# Shaping a minibinder against ribosomal protein bL21

Let's begin with the surface the binder covers: a set of β-strands and their adjoining loops, where nonpolar side chains lie among polar and charged ones. It belongs to large ribosomal subunit protein bL21 from Planctomycetota. Our binder, 75 residues long, lays two helices across it. All structures and binding effects here come from prediction, not from measurement.

The target sequence: MYAIIEDGGRQYKVEEGQQLAIDYRDVAKGEKIEFGKVLAISDDSGLRTGKPTVDGASVSAEVLGVQLDKKLTVQKLRRRKNSRRKTGHRQMNTMVKIEKIG

The starting binder: GLPEEYKSKAFQKAFDILADEVLEGRFEEYQTAYLLNFIIEKLAEAYKRNGGISPASIREVRALLRREMRRVRHQ

Predicted complex (target, then binder):
């Protein structure tokens, strides 16, 4: 069983117990968050979809912490001074564990 | 309740497969909701026409979905 949720302009397919990286939020480890924008739920009773969201549905999760590690480095074959400019960005993600769908 | 086809395991599996393609496309929220419901509509039409969902049904709807995704992306 799974749900499709919307958060921060992104959609995620999630299952209970799954760890998910979302855009950074200022929330502490151990806090609970709730995703109120549920676009679809597929479970044993069948498939439900919303227009655009499934009414009365939500997904709860527990905050695990913040992840600060993925830098994207654009490599170029050029060896000119300006083409050696390293482009990287630090991604700050909030890690959560999906607790309950529905 | 839900329409009878929505309770079909084959229908749910087909939706699962096709929804992954929509999510990989990284559409906006309203576009994603539209495309998920587009999948549902086309699968329901195939279900009623054939009395179920087969691999051929999935291929048919996938082709329709990919065409519709291109249209949505170019709006």

A script chooses the changes, always in the binder. We compare each step with the parent sequence, the best design up to that point, and keep a change only if it ranks better.

## The two helices and the N-terminal loop

We start in the second helix with p.Thr32His, which ranks far worse. The binder's threonine hydrogen-bonds to target Gln11 and rests against both that residue and target Leu39. With histidine, the complex cannot be placed reliably, so we can only infer that the ring is too bulky here.

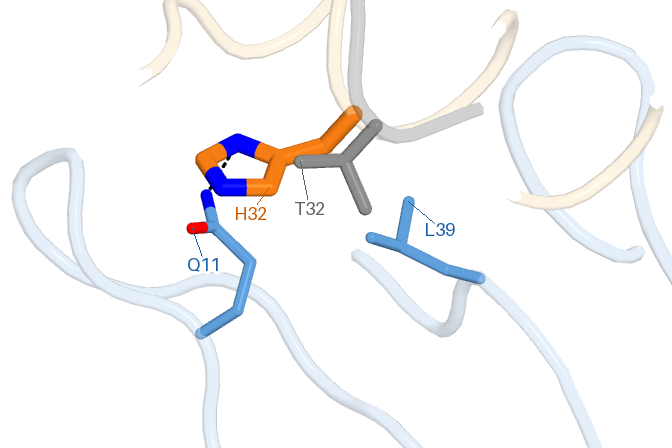
The change p.Thr32His beside target Gln11 and Leu39, with the old side chain in gray, the new one in orange and target residues in blue. The close-ups each come from a single predicted structure, whose polar contacts are dashed; the description keeps to bonds found in a majority of the models.

In the first helix, p.Asp20Leu is predicted to be harmful. The aspartate forms a salt bridge with target Lys13, whereas leucine only grazes that lysine. The binder apparently gives up a charge pair and gets little packing in return.

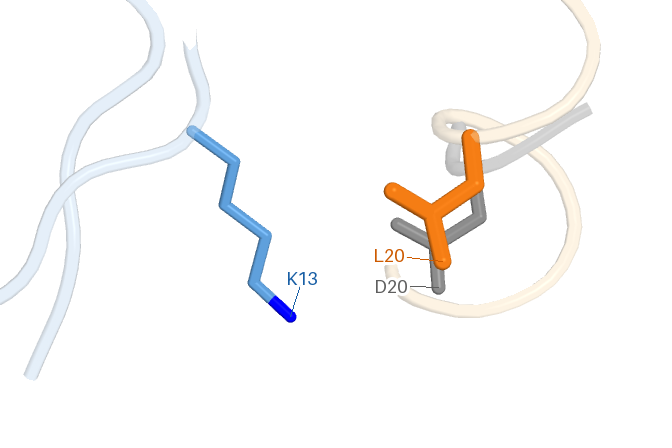
The change p.Asp20Leu next to target Lys13.

The next step pairs p.Leu2Val with p.Phe11Asp and is predicted to be harmless. In the parent sequence, Leu2 of the N-terminal loop lies against target Gly46 and Arg48, and Phe11 of the first helix touches target Leu47. Neither replacement holds a lasting contact, and the backbone hydrogen bond between binder Tyr6 and target Leu47 goes too. Perhaps this edge contributes little; the contacts alone don't explain the tolerance.

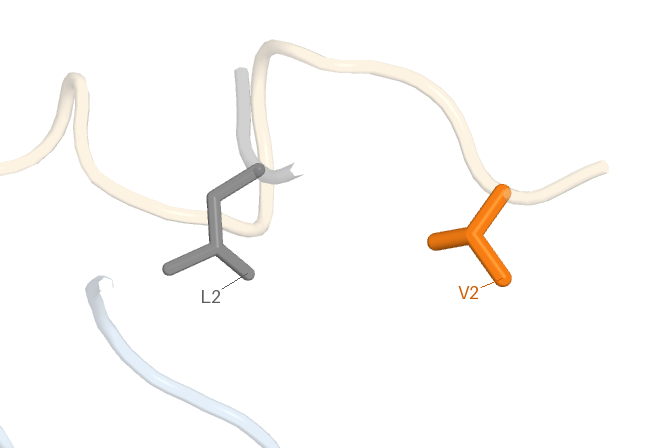
The change p.Leu2Val, with the old binder superimposed on the new pose.

With p.Thr32Ser, the design ranks about the same. Serine keeps the hydrogen bond and packing with target Gln11 but loses target Leu39, while binder Leu23 gains a contact with that same glutamine. Set beside histidine, this suggests that a small hydroxyl-bearing residue suits the site and that threonine's methyl group is dispensable.

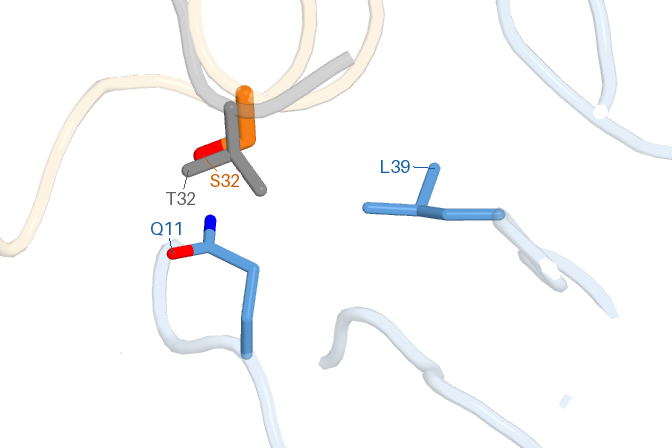
The change p.Thr32Ser with target Gln11 and Leu39.

Together, p.Phe15Ile and p.Asp16Thr in the first helix are expected to hurt. The phenylalanine spans target Ala40, Leu47 and Thr49, of which isoleucine reaches only Leu47. Threonine stays against target Tyr2 and adds a hydrogen bond to it, but lacks the aspartate's salt bridge with target Lys13. The binder's N-terminal loop also shifts its contacts, losing the backbone bond to target Leu47. Either change could be responsible.

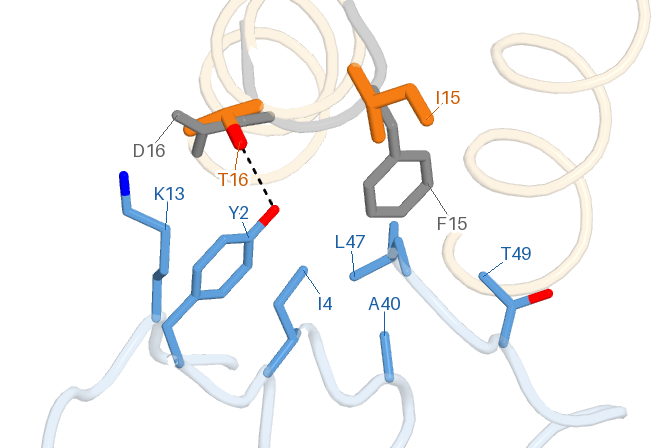
The changes p.Phe15Ile and p.Asp16Thr among target Tyr2, Lys13, Ala40, Leu47 and Thr49.

For p.Leu2Ala with p.Glu29Asp, the predicted effect is negative. Alanine lets go of target Gly46 and Arg48. In the second helix, binder Glu29 has a salt bridge with target Lys37 but also lies against the like-charged target Glu6. The shorter aspartate keeps the repulsive neighbour and loses the bridge, and other binder residues lose packing on target Leu39, Leu47 and Thr49. Since shortening Leu2 is tolerated in an earlier step, the aspartate is the likelier cause, though it isn't tested alone.

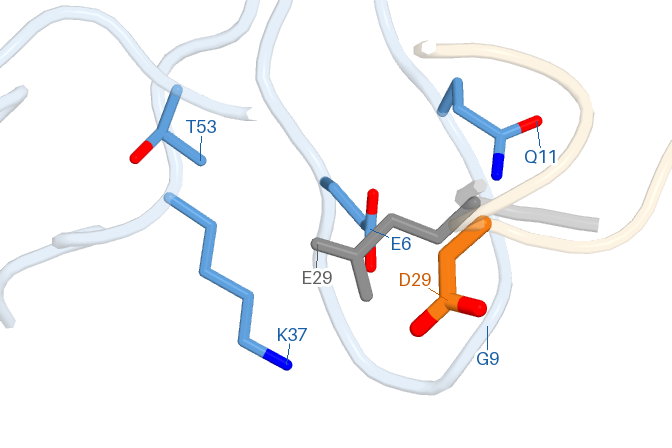
The change p.Glu29Asp near target Glu6, Gln11 and Lys37.

Combining p.Tyr6Phe with p.Asp20Glu gives a design that ranks worse. The loop's phenylalanine retains the backbone bond and packing with target Leu47, and glutamate retains the salt bridge with target Lys13. Binder Tyr30 even gains a contact with target Pro52. Nothing in these contacts accounts for the decline.

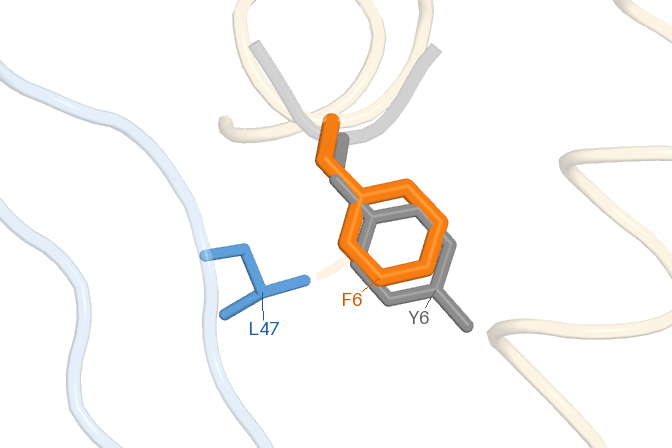
The change p.Tyr6Phe against target Leu47.

## The second helix near target Glu6

Now take p.Glu29Asn, whose predicted effect is neutral. Asparagine removes both the repulsion with target Glu6 and the salt bridge with target Lys37. It rests on target Glu6 and Gly9 and hydrogen-bonds to target Gln11 and the backbone of Arg10. Elsewhere, packing on target Leu39, Thr49 and Pro52 is lost, so gains and losses may cancel.

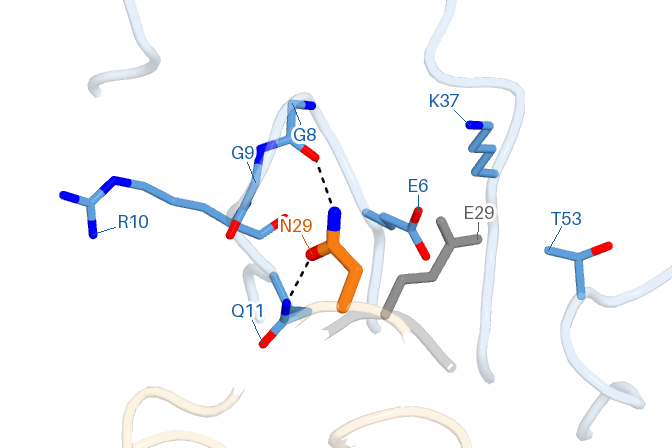
The change p.Glu29Asn among target Glu6, Gly9, Arg10, Gln11 and Lys37.

The longer amide, p.Glu29Gln, ranks level with the parent sequence. Glutamine touches target Glu6 and Pro52, and binder Tyr30 also reaches that proline, while binder Gln12 loses its hydrogen bond to the backbone of target Gly46. The two amides suggest that simply removing the charge is not enough to help.

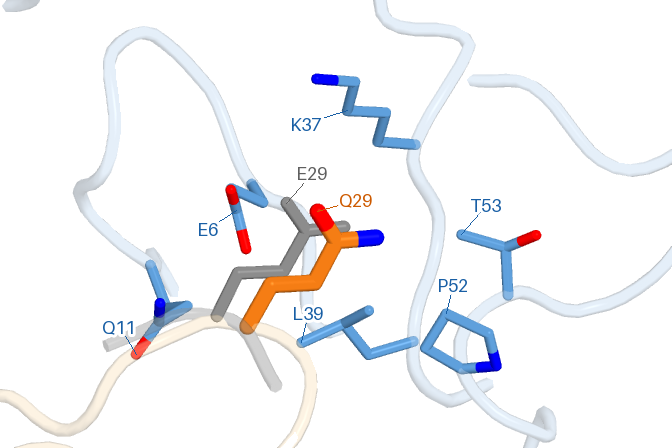
The change p.Glu29Gln with target Glu6, Lys37, Leu39 and Pro52.

## The helix faces over the strands

In the first helix, p.Ala19Met is expected to hurt. The alanine only brushes target Ile4, which might look like room to grow. Yet methionine yields no dependable model of the complex. A plausible reading is that the helix lies too close to the strands for a long side chain.

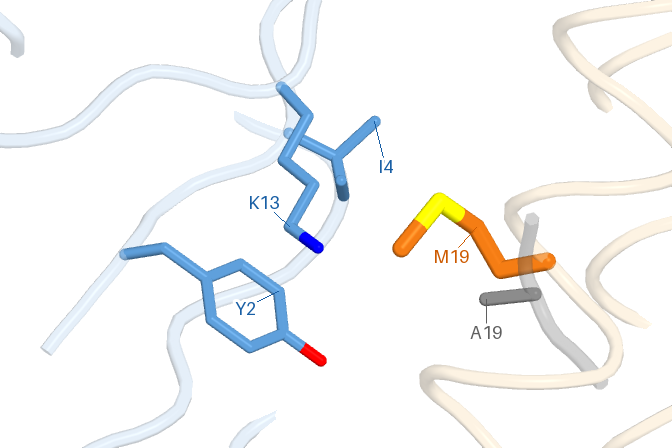
The change p.Ala19Met near target Tyr2, Ile4 and Lys13.

One turn away, p.Asp16Val ranks worse. The aspartate leans on target Tyr2 and pairs with target Lys13; with valine, the binder's placement is too uncertain to read contacts. A branched, nonpolar side chain probably suits these hydrogen-bonding neighbours poorly.

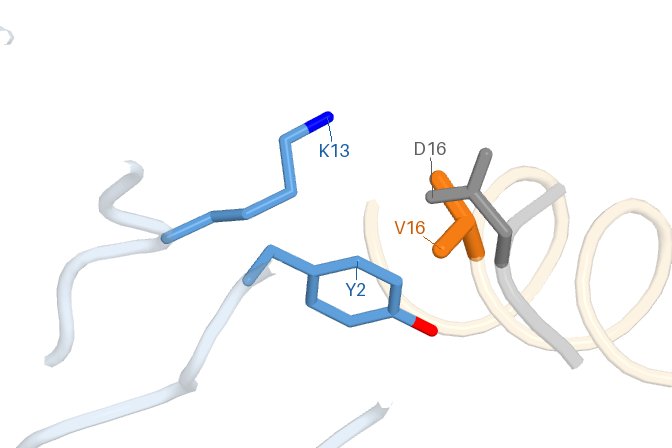
The change p.Asp16Val beside target Tyr2 and Lys13.

Across in the second helix, p.Asn37Asp is predicted to be harmful. The asparagine hydrogen-bonds to target Thr49 and the backbone of Gly50, and touches target Lys51. Aspartate forms a salt bridge with that lysine but drops the hydrogen bonds, and binder Phe15 and Thr32 lose some packing. An amide can donate hydrogen bonds and a carboxylate cannot, which may matter more here than the new charge pair.

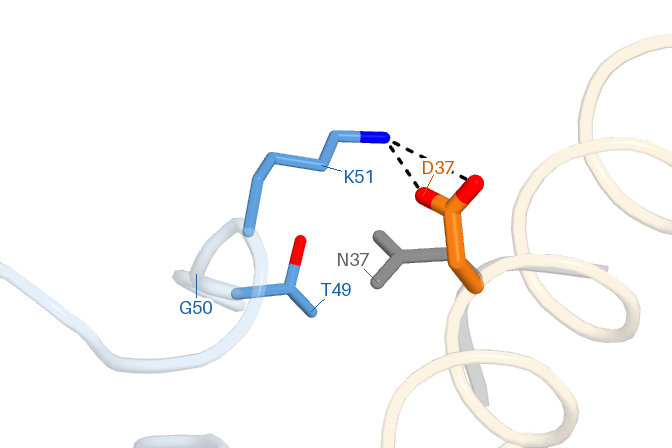
The change p.Asn37Asp alongside target Thr49, Gly50 and Lys51.

For p.Ala19Glu, the predicted effect is strongly negative. Alanine's light touch on target Ile4 gives way to a complex with no trustworthy arrangement. As with methionine, size is a likely problem, and pressing a charge toward a nonpolar residue may add to the cost.

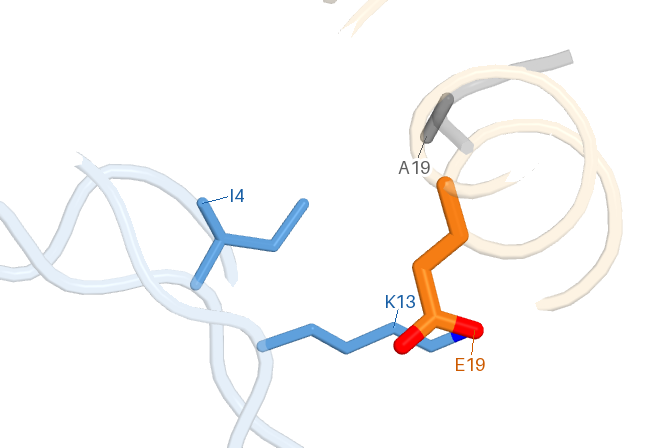
The change p.Ala19Glu near target Ile4 and Lys13, with the variant superimposed on the earlier design's pose.

## The target's loops and the binder's outer positions

Early in the first helix, p.Gln12Lys is predicted to be helpful. The glutamine hydrogen-bonds to target Ser42 and the backbones of target Asp43 and Gly46. Lysine keeps only the bond to Asp43, along with the packing on Gly46, so the contacts don't explain the gain. Its positive charge may suit the acidic target Asp43 and Asp44, although no salt bridge appears. Lys12 enters the parent sequence.

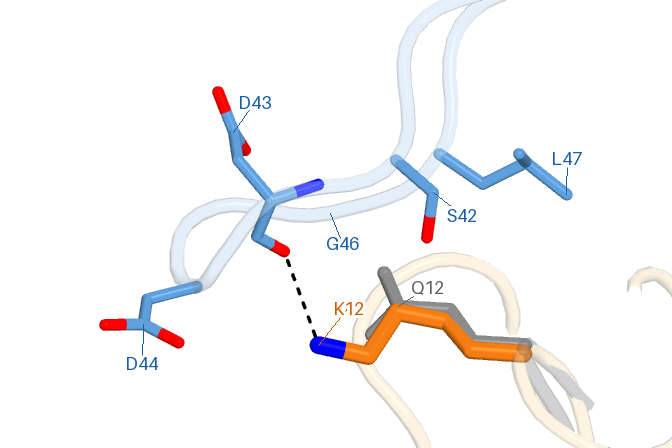
The change p.Gln12Lys near target Ser42, Asp43, Asp44 and Gly46.

Next comes p.Ala33Leu in the second helix, and it ranks far worse. The alanine sits against target Pro52. Leucine touches target Gly50 as well, but binder Asn37 loses its hydrogen bond to that glycine's backbone, while binder Phe15 and Thr32 come away from target Thr49 and Leu39, respectively. The larger side chain seems to wedge the binder out of position.

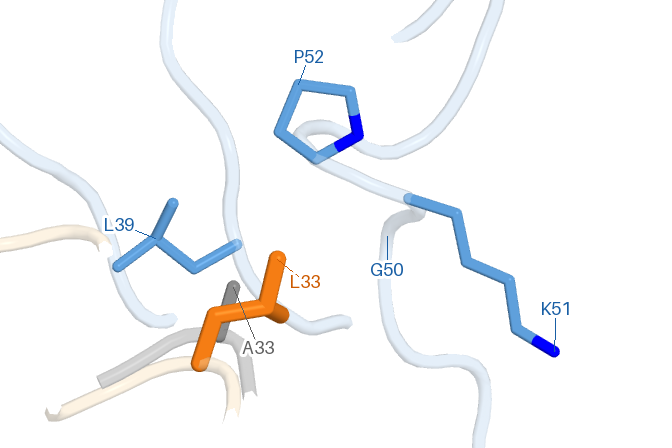
The change p.Ala33Leu with target Leu39, Gly50, Lys51 and Pro52.

A turn earlier, p.Glu29Ile is expected to help greatly. In place of glutamate's mixed attraction and repulsion, isoleucine nestles among target Glu6, Lys37, Leu39 and Pro52. Remember that even charged residues have hydrocarbon stretches to pack against. Because neither neutral amide improves the ranking, the gain probably comes from nonpolar packing rather than charge removal alone. We carry Ile29 forward with Lys12.

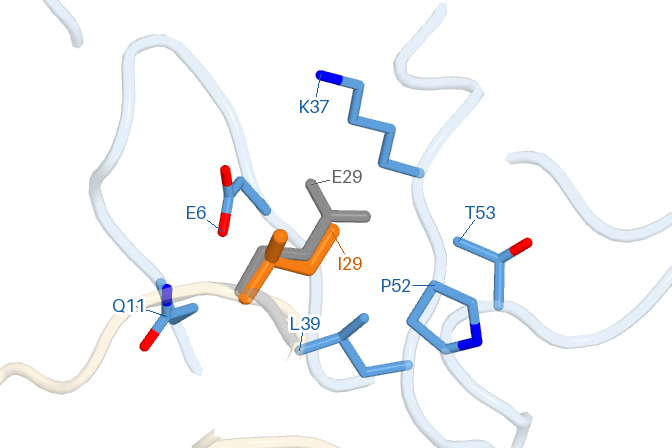
The change p.Glu29Ile among target Glu6, Lys37, Leu39 and Pro52.

In the third helix, p.Ala56Gln is predicted to be harmless. Neither residue makes a persistent contact with the target, which fits the unchanged ranking. The parent sequence keeps its alanine.

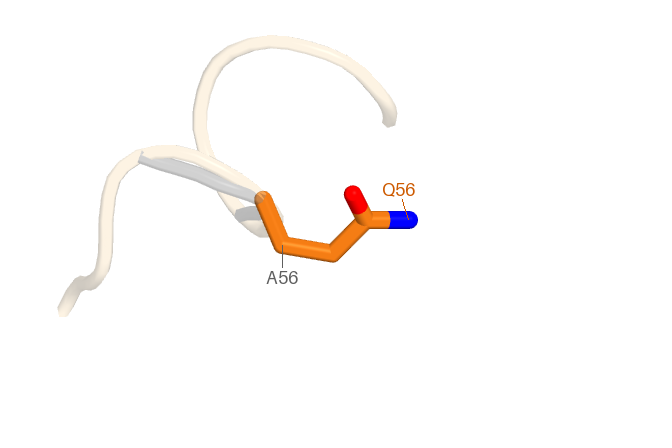
The change p.Ala56Gln, with no target residue near enough to draw.

The step combining p.Asp16Ser and p.Ile40Lys ranks better. Serine stays against target Tyr2, replaces the salt bridge to target Lys13 with a hydrogen bond, and bonds to both residues through its backbone. In the second helix, lysine preserves isoleucine's packing on target Leu47 and Thr49 and adds a hydrogen bond to the threonine.

Binder Lys12 and Phe15 now reach target Tyr2 too, and binder Leu23 meets target Lys13. Perhaps a small, unbranched polar residue lets the first helix settle closer than threonine or valine would. We cannot divide the credit, however, and both changes join the parent sequence.

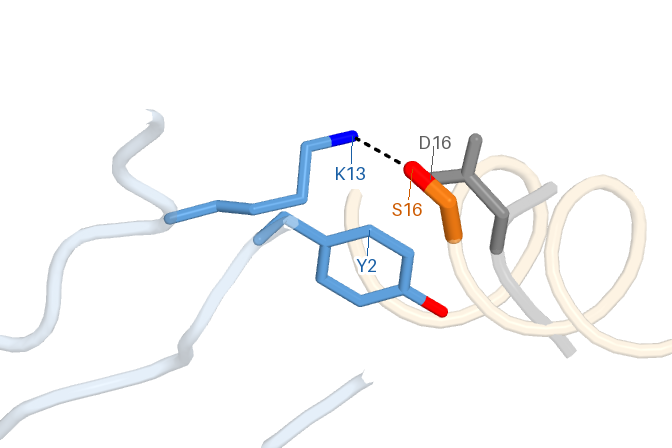
The change p.Asp16Ser beside target Tyr2 and Lys13.

In the N-terminal loop, p.Pro3His has a neutral predicted effect. Neither side chain engages the target steadily. Binder Lys7 gains a contact with target Ser45 while binder Leu2 leaves target Gly46 and Arg48, again suggesting an adaptable edge. The proline stays.

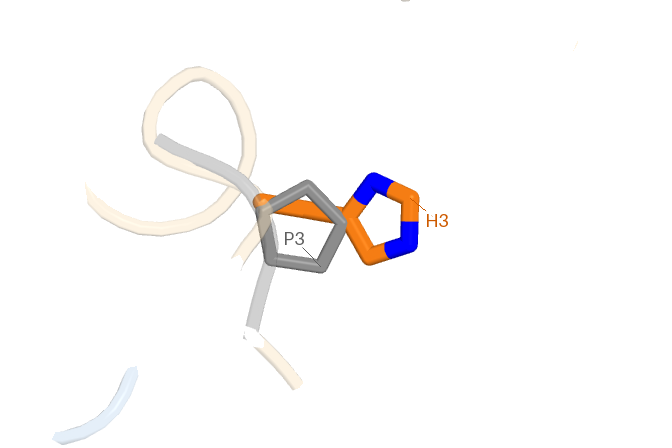
The change p.Pro3His, with no target residue within drawing range.

## The interface as a whole

The best design carries p.Gln12Lys, p.Asp16Ser, p.Glu29Ile and p.Ile40Lys. It ranks far better than the starting binder, and its interface is predicted with confidence.

Its sequence: GLPEEYKSKAFKKAFSILADEVLEGRFEIYQTAYLLNFIKEKLAEAYKRNGGISPASIREVRALLRREMRRVRHQ

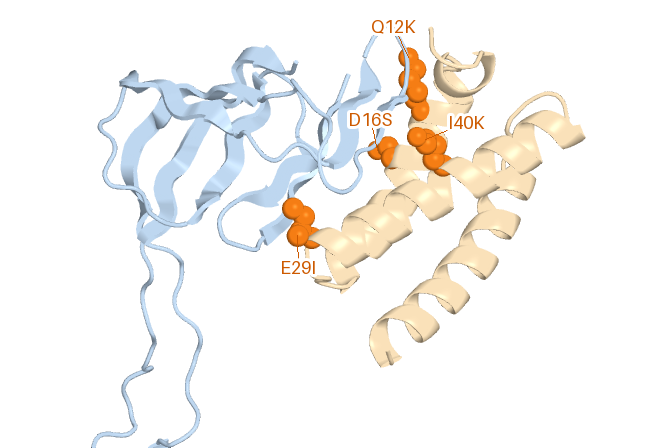
The whole final complex, with the target in pale blue, the binder in pale orange and side chains that differ from the start as orange spheres.

So what does this target want? The predictions most clearly favor a nonpolar side chain, isoleucine, at binder position 29, against target Glu6, Leu39 and Pro52. They also favor lysine at position 12, near the target's acidic turn, and serine at 16 together with lysine at 40, a pair tested only jointly.

They support keeping binder Asp20 opposite target Lys13, an amide at 37 for target Thr49 and Gly50, and a small hydroxyl-bearing residue at 32 for target Gln11. The broad aromatic contact of binder Phe15 also looks worth preserving, though that evidence comes from a paired change. Binder positions 2, 3, 11 and 56 appear more forgiving.

Finally, the predictions disfavor extra bulk at binder positions 19, 32 and 33, a new negative charge at 19 or 37, and nonpolar replacements at 16 or 20. Where the helices lie closest to this target, they favor keeping small residues small.